Antibody variants against an HTH arsR-type domain-containing protein

The target was an HTH arsR-type domain-containing protein from Pseudomonadota: MVKKKAAAGKACSMLKTLANEDRLMILCQLVEGEKNVSELEQLLGIRQPTLSQQLSVLREEELVSTKRVGKYIYYKLASREVVQIIGTLFALYCQDENALIVQQKNSSSAGLADTDSNQPDLEKQD

The starting antibody Fv, numbered sequentially along each chain, was: VH: QVQLVQSGAEVKKPGASVKVSCKAFGYTSPNDAVHWVRQAPGQGLEWVGWIYLLDGETNYAQKFQGRVTMTRDTSISTAYMELSRLRSDDTAVYYCARSQGKTGVLAIWGQGTMVTVSS VL: DIQMTQSPSSVSASVGDRVTIACRASESIDFRLNWYQQRPGKAPQLLIYAAFILKSGVPSRFSGSGSGTDFTLTINSLQPEDFATYYCQQAESEPFTFGGGTKLEIK

Predicted complex (target, then binder):
Amino acid sequence: MVKKKAAAGKACSMLKTLANEDRLMILCQLVEGEKNVSELEQLLGIRQPTLSQQLSVLREEELVSTKRVGKYIYYKLASREVVQIIGTLFALYCQDENALIVQQKNSSSAGLADTDSNQPDLEKQD
Amino acid sequence: QVQLVQSGAEVKKPGASVKVSCKAFGYTSPNDAVHWVRQAPGQGLEWVGWIYLLDGETNYAQKFQGRVTMTRDTSISTAYMELSRLRSDDTAVYYCARSQGKTGVLAIWGQGTMVTVSS
Amino acid sequence: DIQMTQSPSSVSASVGDRVTIACRASESIDFRLNWYQQRPGKAPQLLIYAAFILKSGVPSRFSGSGSGTDFTLTINSLQPEDFATYYCQQAESEPFTFGGGTKLEIK
Repeated sequence: MVKKKAAAGKACSMLKTLANEDRLMILCQLVEGEKNVSELEQLLGIRQPTLSQQLSVLREEELVSTKRVGKYIYYKLASREVVQIIGTLFALYCQDENALIVQQKNSSSAGLADTDSNQPDLEKQD
Repeated sequence: QVQLVQSGAEVKKPGASVKVSCKAFGYTSPNDAVHWVRQAPGQGLEWVGWIYLLDGETNYAQKFQGRVTMTRDTSISTAYMELSRLRSDDTAVYYCARSQGKTGVLAIWGQGTMVTVSS
Repeated sequence: DIQMTQSPSSVSASVGDRVTIACRASESIDFRLNWYQQRPGKAPQLLIYAAFILKSGVPSRFSGSGSGTDFTLTINSLQPEDFATYYCQQAESEPFTFGGGTKLEIK
């Protein structure tokens, strides 16, 4: 009973961290490989200071880790559980090319091409 | 849907240079990289390098450093790979491929360009 | 450079069979392992990225597993269109190196 309660607490904390569109999009980008802050900003359109705030949350929750390469800080996924959860989300939502907006920027669909007109790129301003 | 169309086959002599083009049709993003990957006849795949379309930054495999130059012309959605001082073991099909960002996820591929280097 | 070793180099199988192809990296690449299919005379096509994630449109009979250095591509219930050469490729760091390939032939 105690072990299951502790595991549920850990799982719940991770799910709360994932329940944010900006953080979810950042994690989706890092699935493909490590990126620095400038690269993430370019790919996602999340502006400062919001991008740095979301990266800090992800690092504090140990879902990403950092390394220094010269003057740049690179972020990479640090959680096997997150990779598996994101893979499950892809299987459930990405089969129609709409679930990963960043992955689908090159889609020929007119609806996907117009995503900028209805929101700031990622909308998760708190 | 993005399609990548490459320039036609080339036959070159040792010591010459070749420049292969890769033109994108359809919606593209300046935040993509174009990679070049080659395949010698009957052999596997070998990564040559990438060019990042936004700013023209390049990354080349050490084996090709000093012989390869990658460029792009964003006004015509075209990337180029030039390989100089050709030798017979450069005979291969050269593919271009696109990734989002500077990642190694090669999601879209061109049809390939055969480059034959022979005396 | 990260070396990628694929095995077997070839396999003969029948339609309906289950086939497993192994890929090993010379150092940890976390989950940054991609799989490509290349049919004869055609360009490679992405099947799986991040070790687990099927590219859109790839049939669910394909699956990937592994992390760190040891990875597996599994094809359940082979179909005639699955006879091709398969390549793994690490995407952890440049140069983005490929495995030697596994040719899947009809028995």

All structures and binding effects described here were computed, not measured.

The first step put glycine in place of light-chain Ala50 and leucine in place of light-chain Phe52. The variant's predicted grip on the target neither tightened nor loosened, so the starting design remained the current lead. In CDR-L2, glycine only grazed target Val31 and Val83, as alanine had. Leucine kept phenylalanine's contact with target Val83 and added Gln84, suggesting that an aromatic ring was dispensable there.

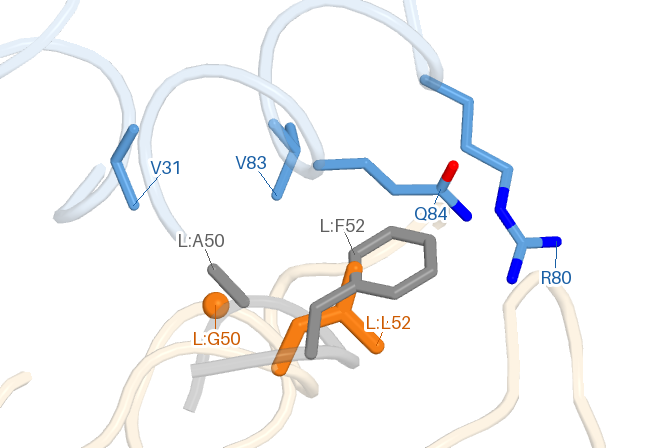
Light-chain Ala50 to glycine and Phe52 to leucine, with old side chains gray, new ones orange, and target Val31, Val83 and Gln84 blue. Dashes in these pictures mark polar contacts in a single prediction; the text counts only contacts that most of the models share.

Threonine in place of heavy-chain Gln100, with isoleucine in place of light-chain Phe52, was expected to raise affinity, and both swaps were kept. In CDR-H3, the long glutamine had brushed several target residues, whereas the compact threonine settled against Leu43 in a shifted pose. Isoleucine covered target Val83 and Gln84, as leucine had. Closer packing plausibly helped, though neither swap was tested alone.

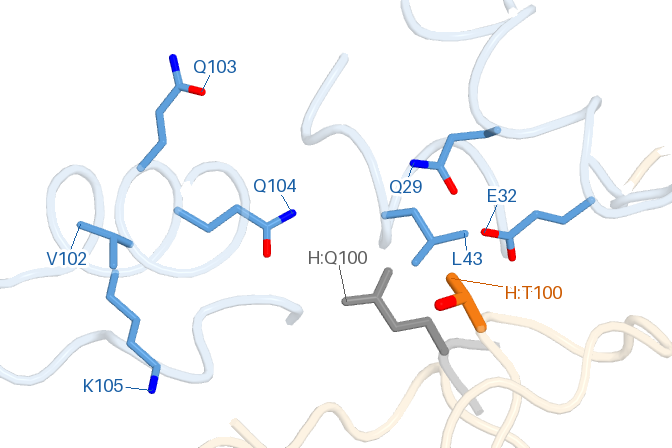
Heavy-chain Gln100 to threonine, with target Gln29, Glu32 and Leu43.

Next came arginine in place of heavy-chain Val105 and asparagine in place of light-chain Ile52. In silico, affinity declined sharply relative to the current lead, and no reliable binding arrangement emerged. Valine had rested against target Glu32, but offering that residue an opposite charge did not rescue the pair. Arginine may have been too long, or polar asparagine a poor partner for target Val83.

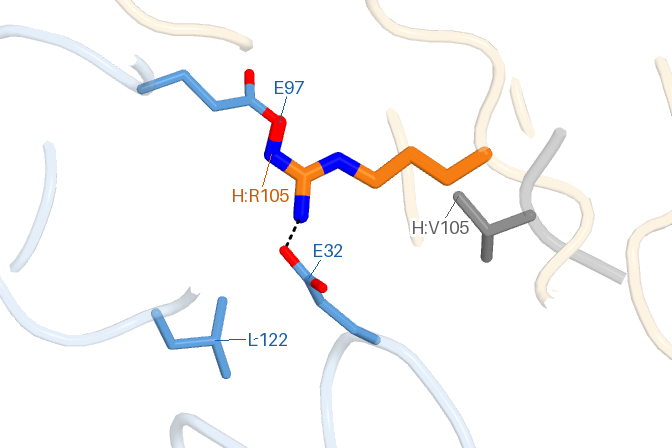
Heavy-chain Val105 to arginine, with target Glu32, Glu97 and Leu122.

When introduced into CDR-H1, histidine in place of heavy-chain Tyr27 had no appreciable effect on predicted binding and was not kept. Tyrosine had leaned on target Lys105, while histidine found no lasting partner, so that contact probably contributed little.

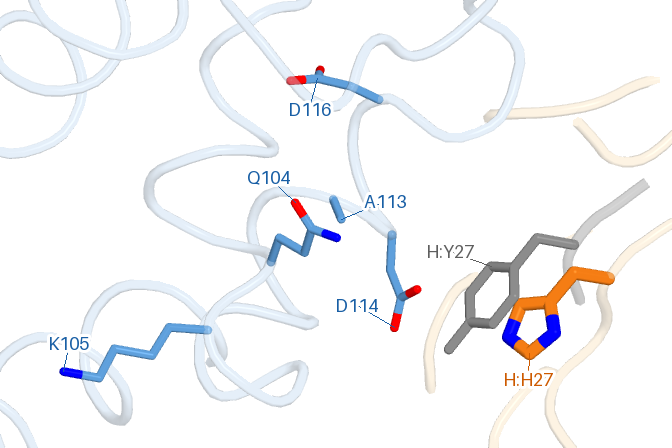
Heavy-chain Tyr27 to histidine, with target Gln104 and Lys105.

With methionine in place of heavy-chain Asn31 and tyrosine in place of heavy-chain Lys102, contact with the target was predicted to weaken greatly. The variant could not be placed with confidence. Asparagine had touched target Leu43, and lysine had formed a salt bridge to Glu39 and a hydrogen bond to Tyr74. Exchanging that charge for a bulky ring could have been costly, but methionine's share was unknown.

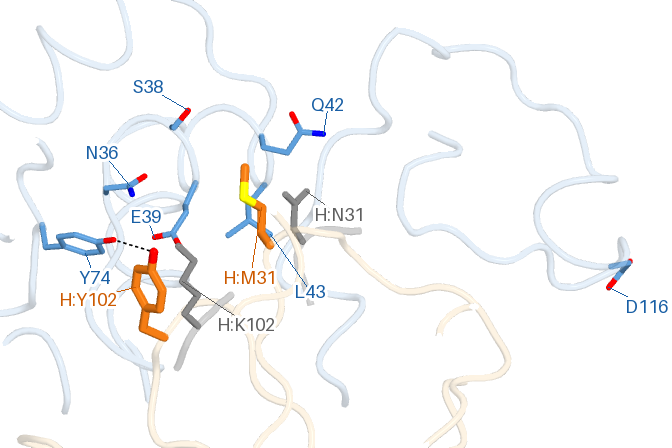
Heavy-chain Asn31 to methionine and Lys102 to tyrosine, with target Glu39, Leu43 and Tyr74.

A step in CDR-H2 put histidine in place of heavy-chain Tyr52 and glutamate in place of heavy-chain Leu54. The modelled grip loosened. The original pair had only skimmed target Glu39 and Gln42; afterwards histidine had no steady partner and glutamate grazed Asp121. The cost may have been indirect, since the antibody shifted, separating heavy-chain Thr100 and Thr103 from target Leu43 and Glu32 and breaking the salt bridge between light-chain Glu92 and target Lys76.

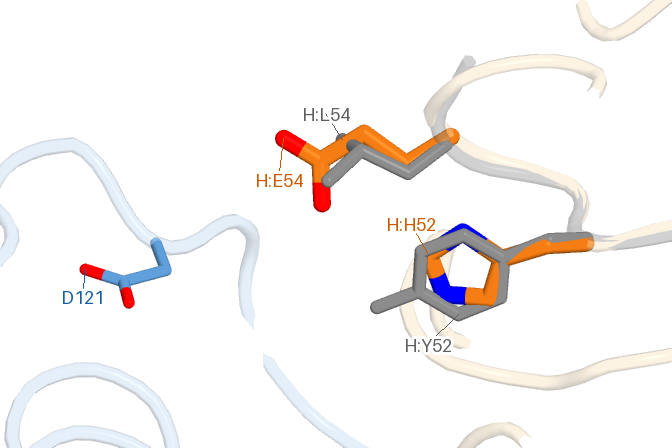
Heavy-chain Tyr52 to histidine and Leu54 to glutamate, with target Asp121 and the old binder overlaid on the new pose.

Isoleucine in place of heavy-chain Thr100, with tyrosine in place of light-chain Phe31, was expected to lower affinity. Tyrosine retained phenylalanine's contacts with target Leu77 and Val83, but isoleucine met target Leu100 and Ile101 instead of Leu43. A new contact between heavy-chain Asn31 and target Gln42 evidently did not compensate. Either the altered CDR-H3 packing or an added hydroxyl beside a hydrophobic patch could have been responsible.

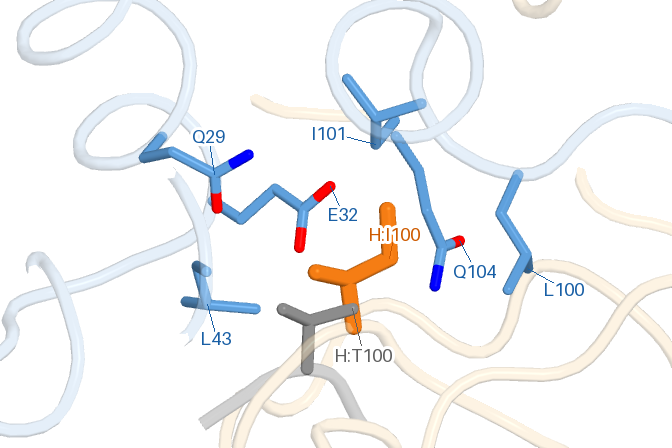
Heavy-chain Thr100 to isoleucine, with target Leu43, Leu100 and Ile101.

Arginine was tried again in place of heavy-chain Val105, now with tryptophan in place of light-chain Phe31. Computed affinity fell far below that of the current lead, leaving no dependable structure. The larger ring may have crowded target Leu77 and Val83. Arginine at the position facing target Glu32 was now common to two steep declines, which made it suspect without isolating it.

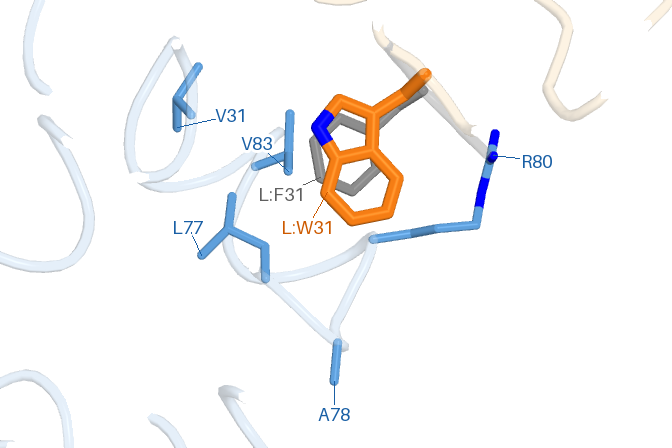
Light-chain Phe31 to tryptophan, with target Leu77, Arg80 and Val83.

Introduced together, leucine in place of heavy-chain Asn31 and glutamate in place of light-chain Arg32 severely impaired predicted binding, and the pose became uncertain. Arginine had sat near the like-charged target Lys76, but it also hydrogen-bonded to the backbone of Leu77. Glutamate could not donate that bond, which may have outweighed any charge benefit. Leucine might also have fitted poorly beside target Leu43.

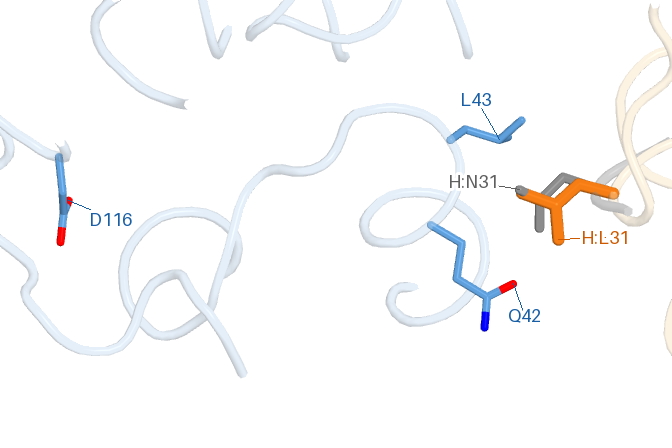
Heavy-chain Asn31 to leucine, with target Gln42 and Leu43.

With isoleucine in place of heavy-chain Tyr27 and aspartate in place of heavy-chain Thr28, binding was expected to persist essentially unchanged, and the current lead stood. The contact with target Lys105 again vanished without apparent cost, and position 28 had no steady partner before or after.

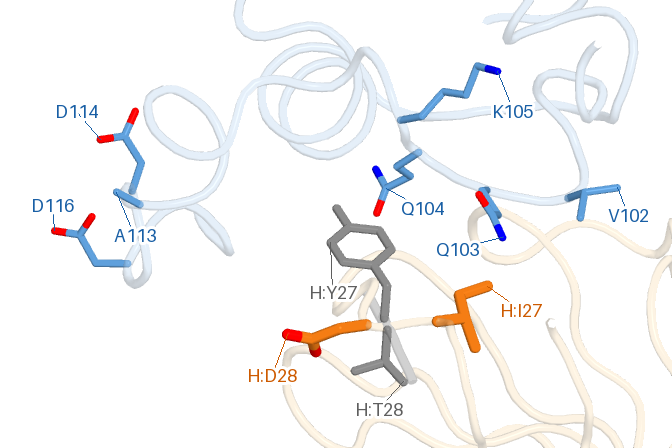
Heavy-chain Tyr27 to isoleucine and Thr28 to aspartate, with target Gln104 and Lys105.

The following step put alanine in place of heavy-chain Gly101. The predicted grip tightened, and this variant became the current lead. Glycine had hardly reached target Lys35, whereas alanine packed against it. The added methyl group probably filled a small gap along the lysine's hydrocarbon stem, and may also have stiffened CDR-H3.

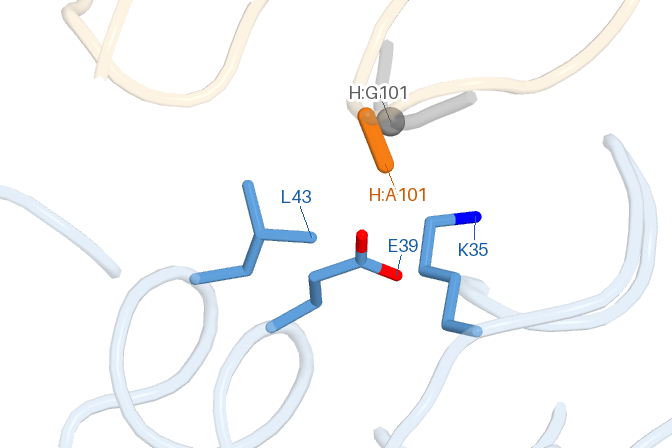
Heavy-chain Gly101 to alanine, with target Lys35, Glu39 and Leu43.

Tryptophan in place of heavy-chain Ala101, with threonine in place of light-chain Arg32, was expected to lower affinity drastically. No trustworthy pose resulted. A space that suited a methyl group beside target Lys35 may have been too small for an indole ring, and threonine was probably too short to keep arginine's bond to the target Leu77 backbone.

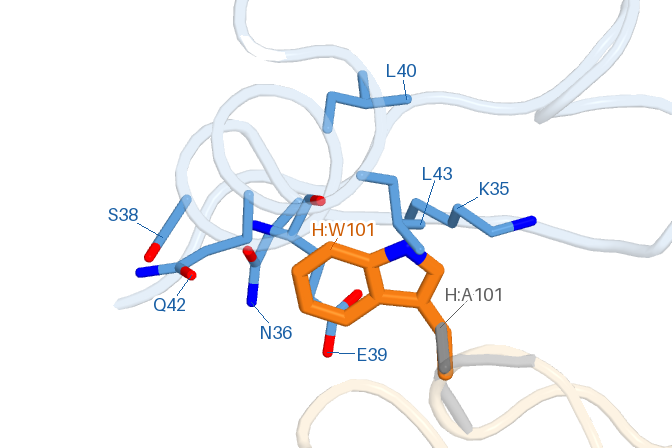
Heavy-chain Ala101 to tryptophan, overlaid on the earlier pose, with target Lys35, Glu39 and Leu43.

Valine then went in place of heavy-chain Asn31, and glycine in place of light-chain Ser56. In silico, affinity improved over the current lead, and both swaps were carried forward. Valine extended asparagine's contact with target Leu43 to Glu39 and Gln42, suggesting that a short, branched side chain suited this helix face. Glycine, like serine, merely brushed target Gln95. As the pose shifted, heavy-chain Pro30 met target Gln42, heavy-chain Thr100 reached Lys35, and heavy-chain Tyr52 hydrogen-bonded to Glu39, which lost its salt bridge with heavy-chain Lys102.

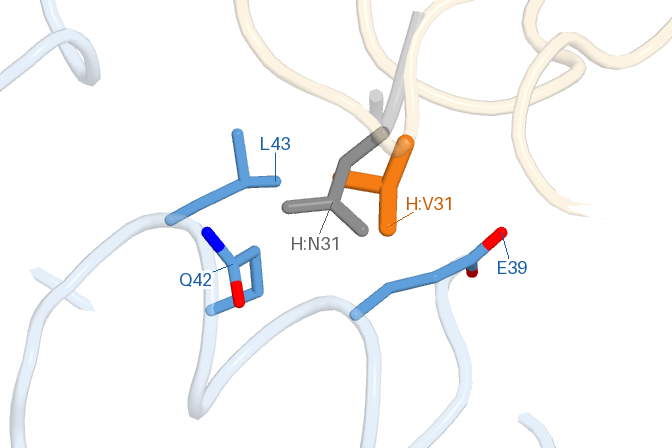
Heavy-chain Asn31 to valine, with target Glu39, Gln42 and Leu43 and the old binder overlaid on the new pose.

When introduced alone, serine in place of heavy-chain Thr103 had little effect on modelled binding and was not adopted. Threonine's packing against target Glu32 and Gly33 gave way to a hydrogen bond with the Glu32 backbone, while light-chain Ile53 lost touch with target Val31. The gain and losses may have roughly cancelled.

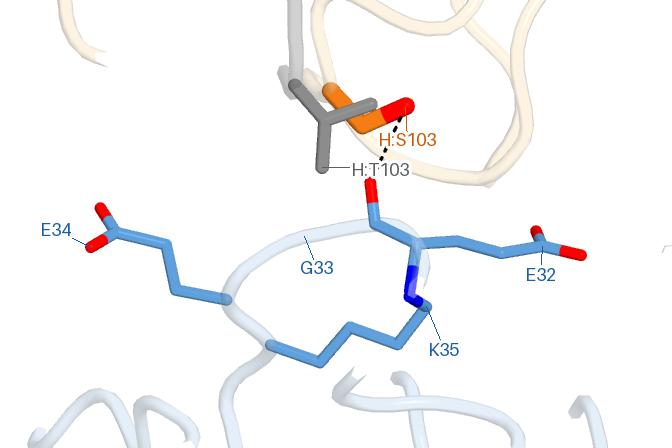
Heavy-chain Thr103 to serine, with target Glu32 and Gly33.

When serine in place of heavy-chain Thr103 was combined with serine in place of light-chain Gly56, binding was predicted to hold about level, and the current lead stayed. The same exchange of contacts recurred, and the restored Ser56 only skimmed target Cys94, Gln95 and Asn98. Position 56 therefore seemed to matter little, pointing to heavy-chain Val31 as the likely source of the earlier gain.

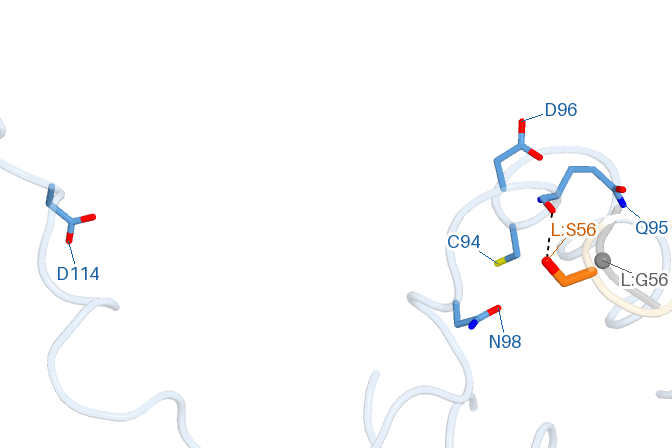
Light-chain Gly56 to serine, with target Cys94, Gln95 and Asn98.

The best design overall carried heavy-chain Val31, Thr100 and Ala101 with light-chain Ile52 and Gly56. It was predicted to bind far better than the start, with a confidently modelled interface. Its sequence was: VH: QVQLVQSGAEVKKPGASVKVSCKAFGYTSPVDAVHWVRQAPGQGLEWVGWIYLLDGETNYAQKFQGRVTMTRDTSISTAYMELSRLRSDDTAVYYCARSTAKTGVLAIWGQGTMVTVSS VL: DIQMTQSPSSVSASVGDRVTIACRASESIDFRLNWYQQRPGKAPQLLIYAAIILKGGVPSRFSGSGSGTDFTLTINSLQPEDFATYYCQQAESEPFTFGGGTKLEIK

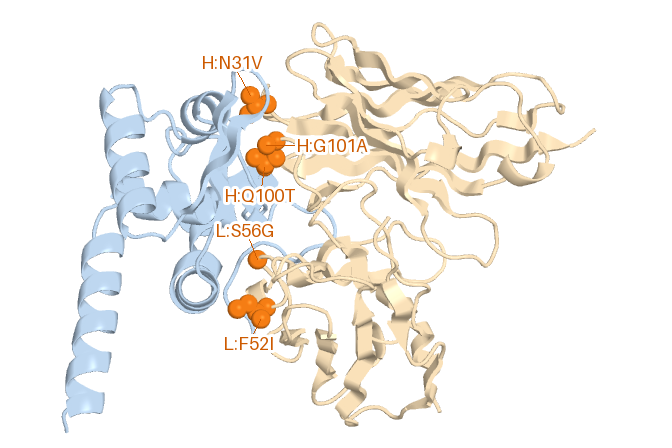
The whole final complex, with the target pale blue, the binder pale orange, and side chains differing from the start as orange spheres.

On the heavy chain, the predictions favored compact side chains against target Lys35, Glu39, Gln42 and Leu43: alanine at 101 most clearly, valine at 31 by inference, and threonine at 100 as part of a pair. Heavy-chain Tyr52 supplied a hydrogen bond to target Glu39, while heavy-chain Val105 and either threonine or serine at 103 engaged target Glu32.

On the light chain, they favored hydrophobic cover, with Phe31 and Ile52 around target Val83, Tyr49 on Val31, and Ile53 on Val31, Gly87 and Phe90. Polar contacts accompanied this packing: light-chain Asp30 and Ser67 with target Arg80, light-chain Glu92 with Lys76, and light-chain Arg32 with the Leu77 backbone. Heavy-chain positions 27 and 28 and light-chain position 56 appeared tolerant.

The predictions disfavored variants with large residues at heavy-chain 101 or 105, replacements for heavy-chain Lys102 or light-chain Phe31 or Arg32, asparagine at light-chain 52, or the histidine and glutamate pair in CDR-H2. All of those cautions came from paired swaps, so each marked a risk rather than an established cause.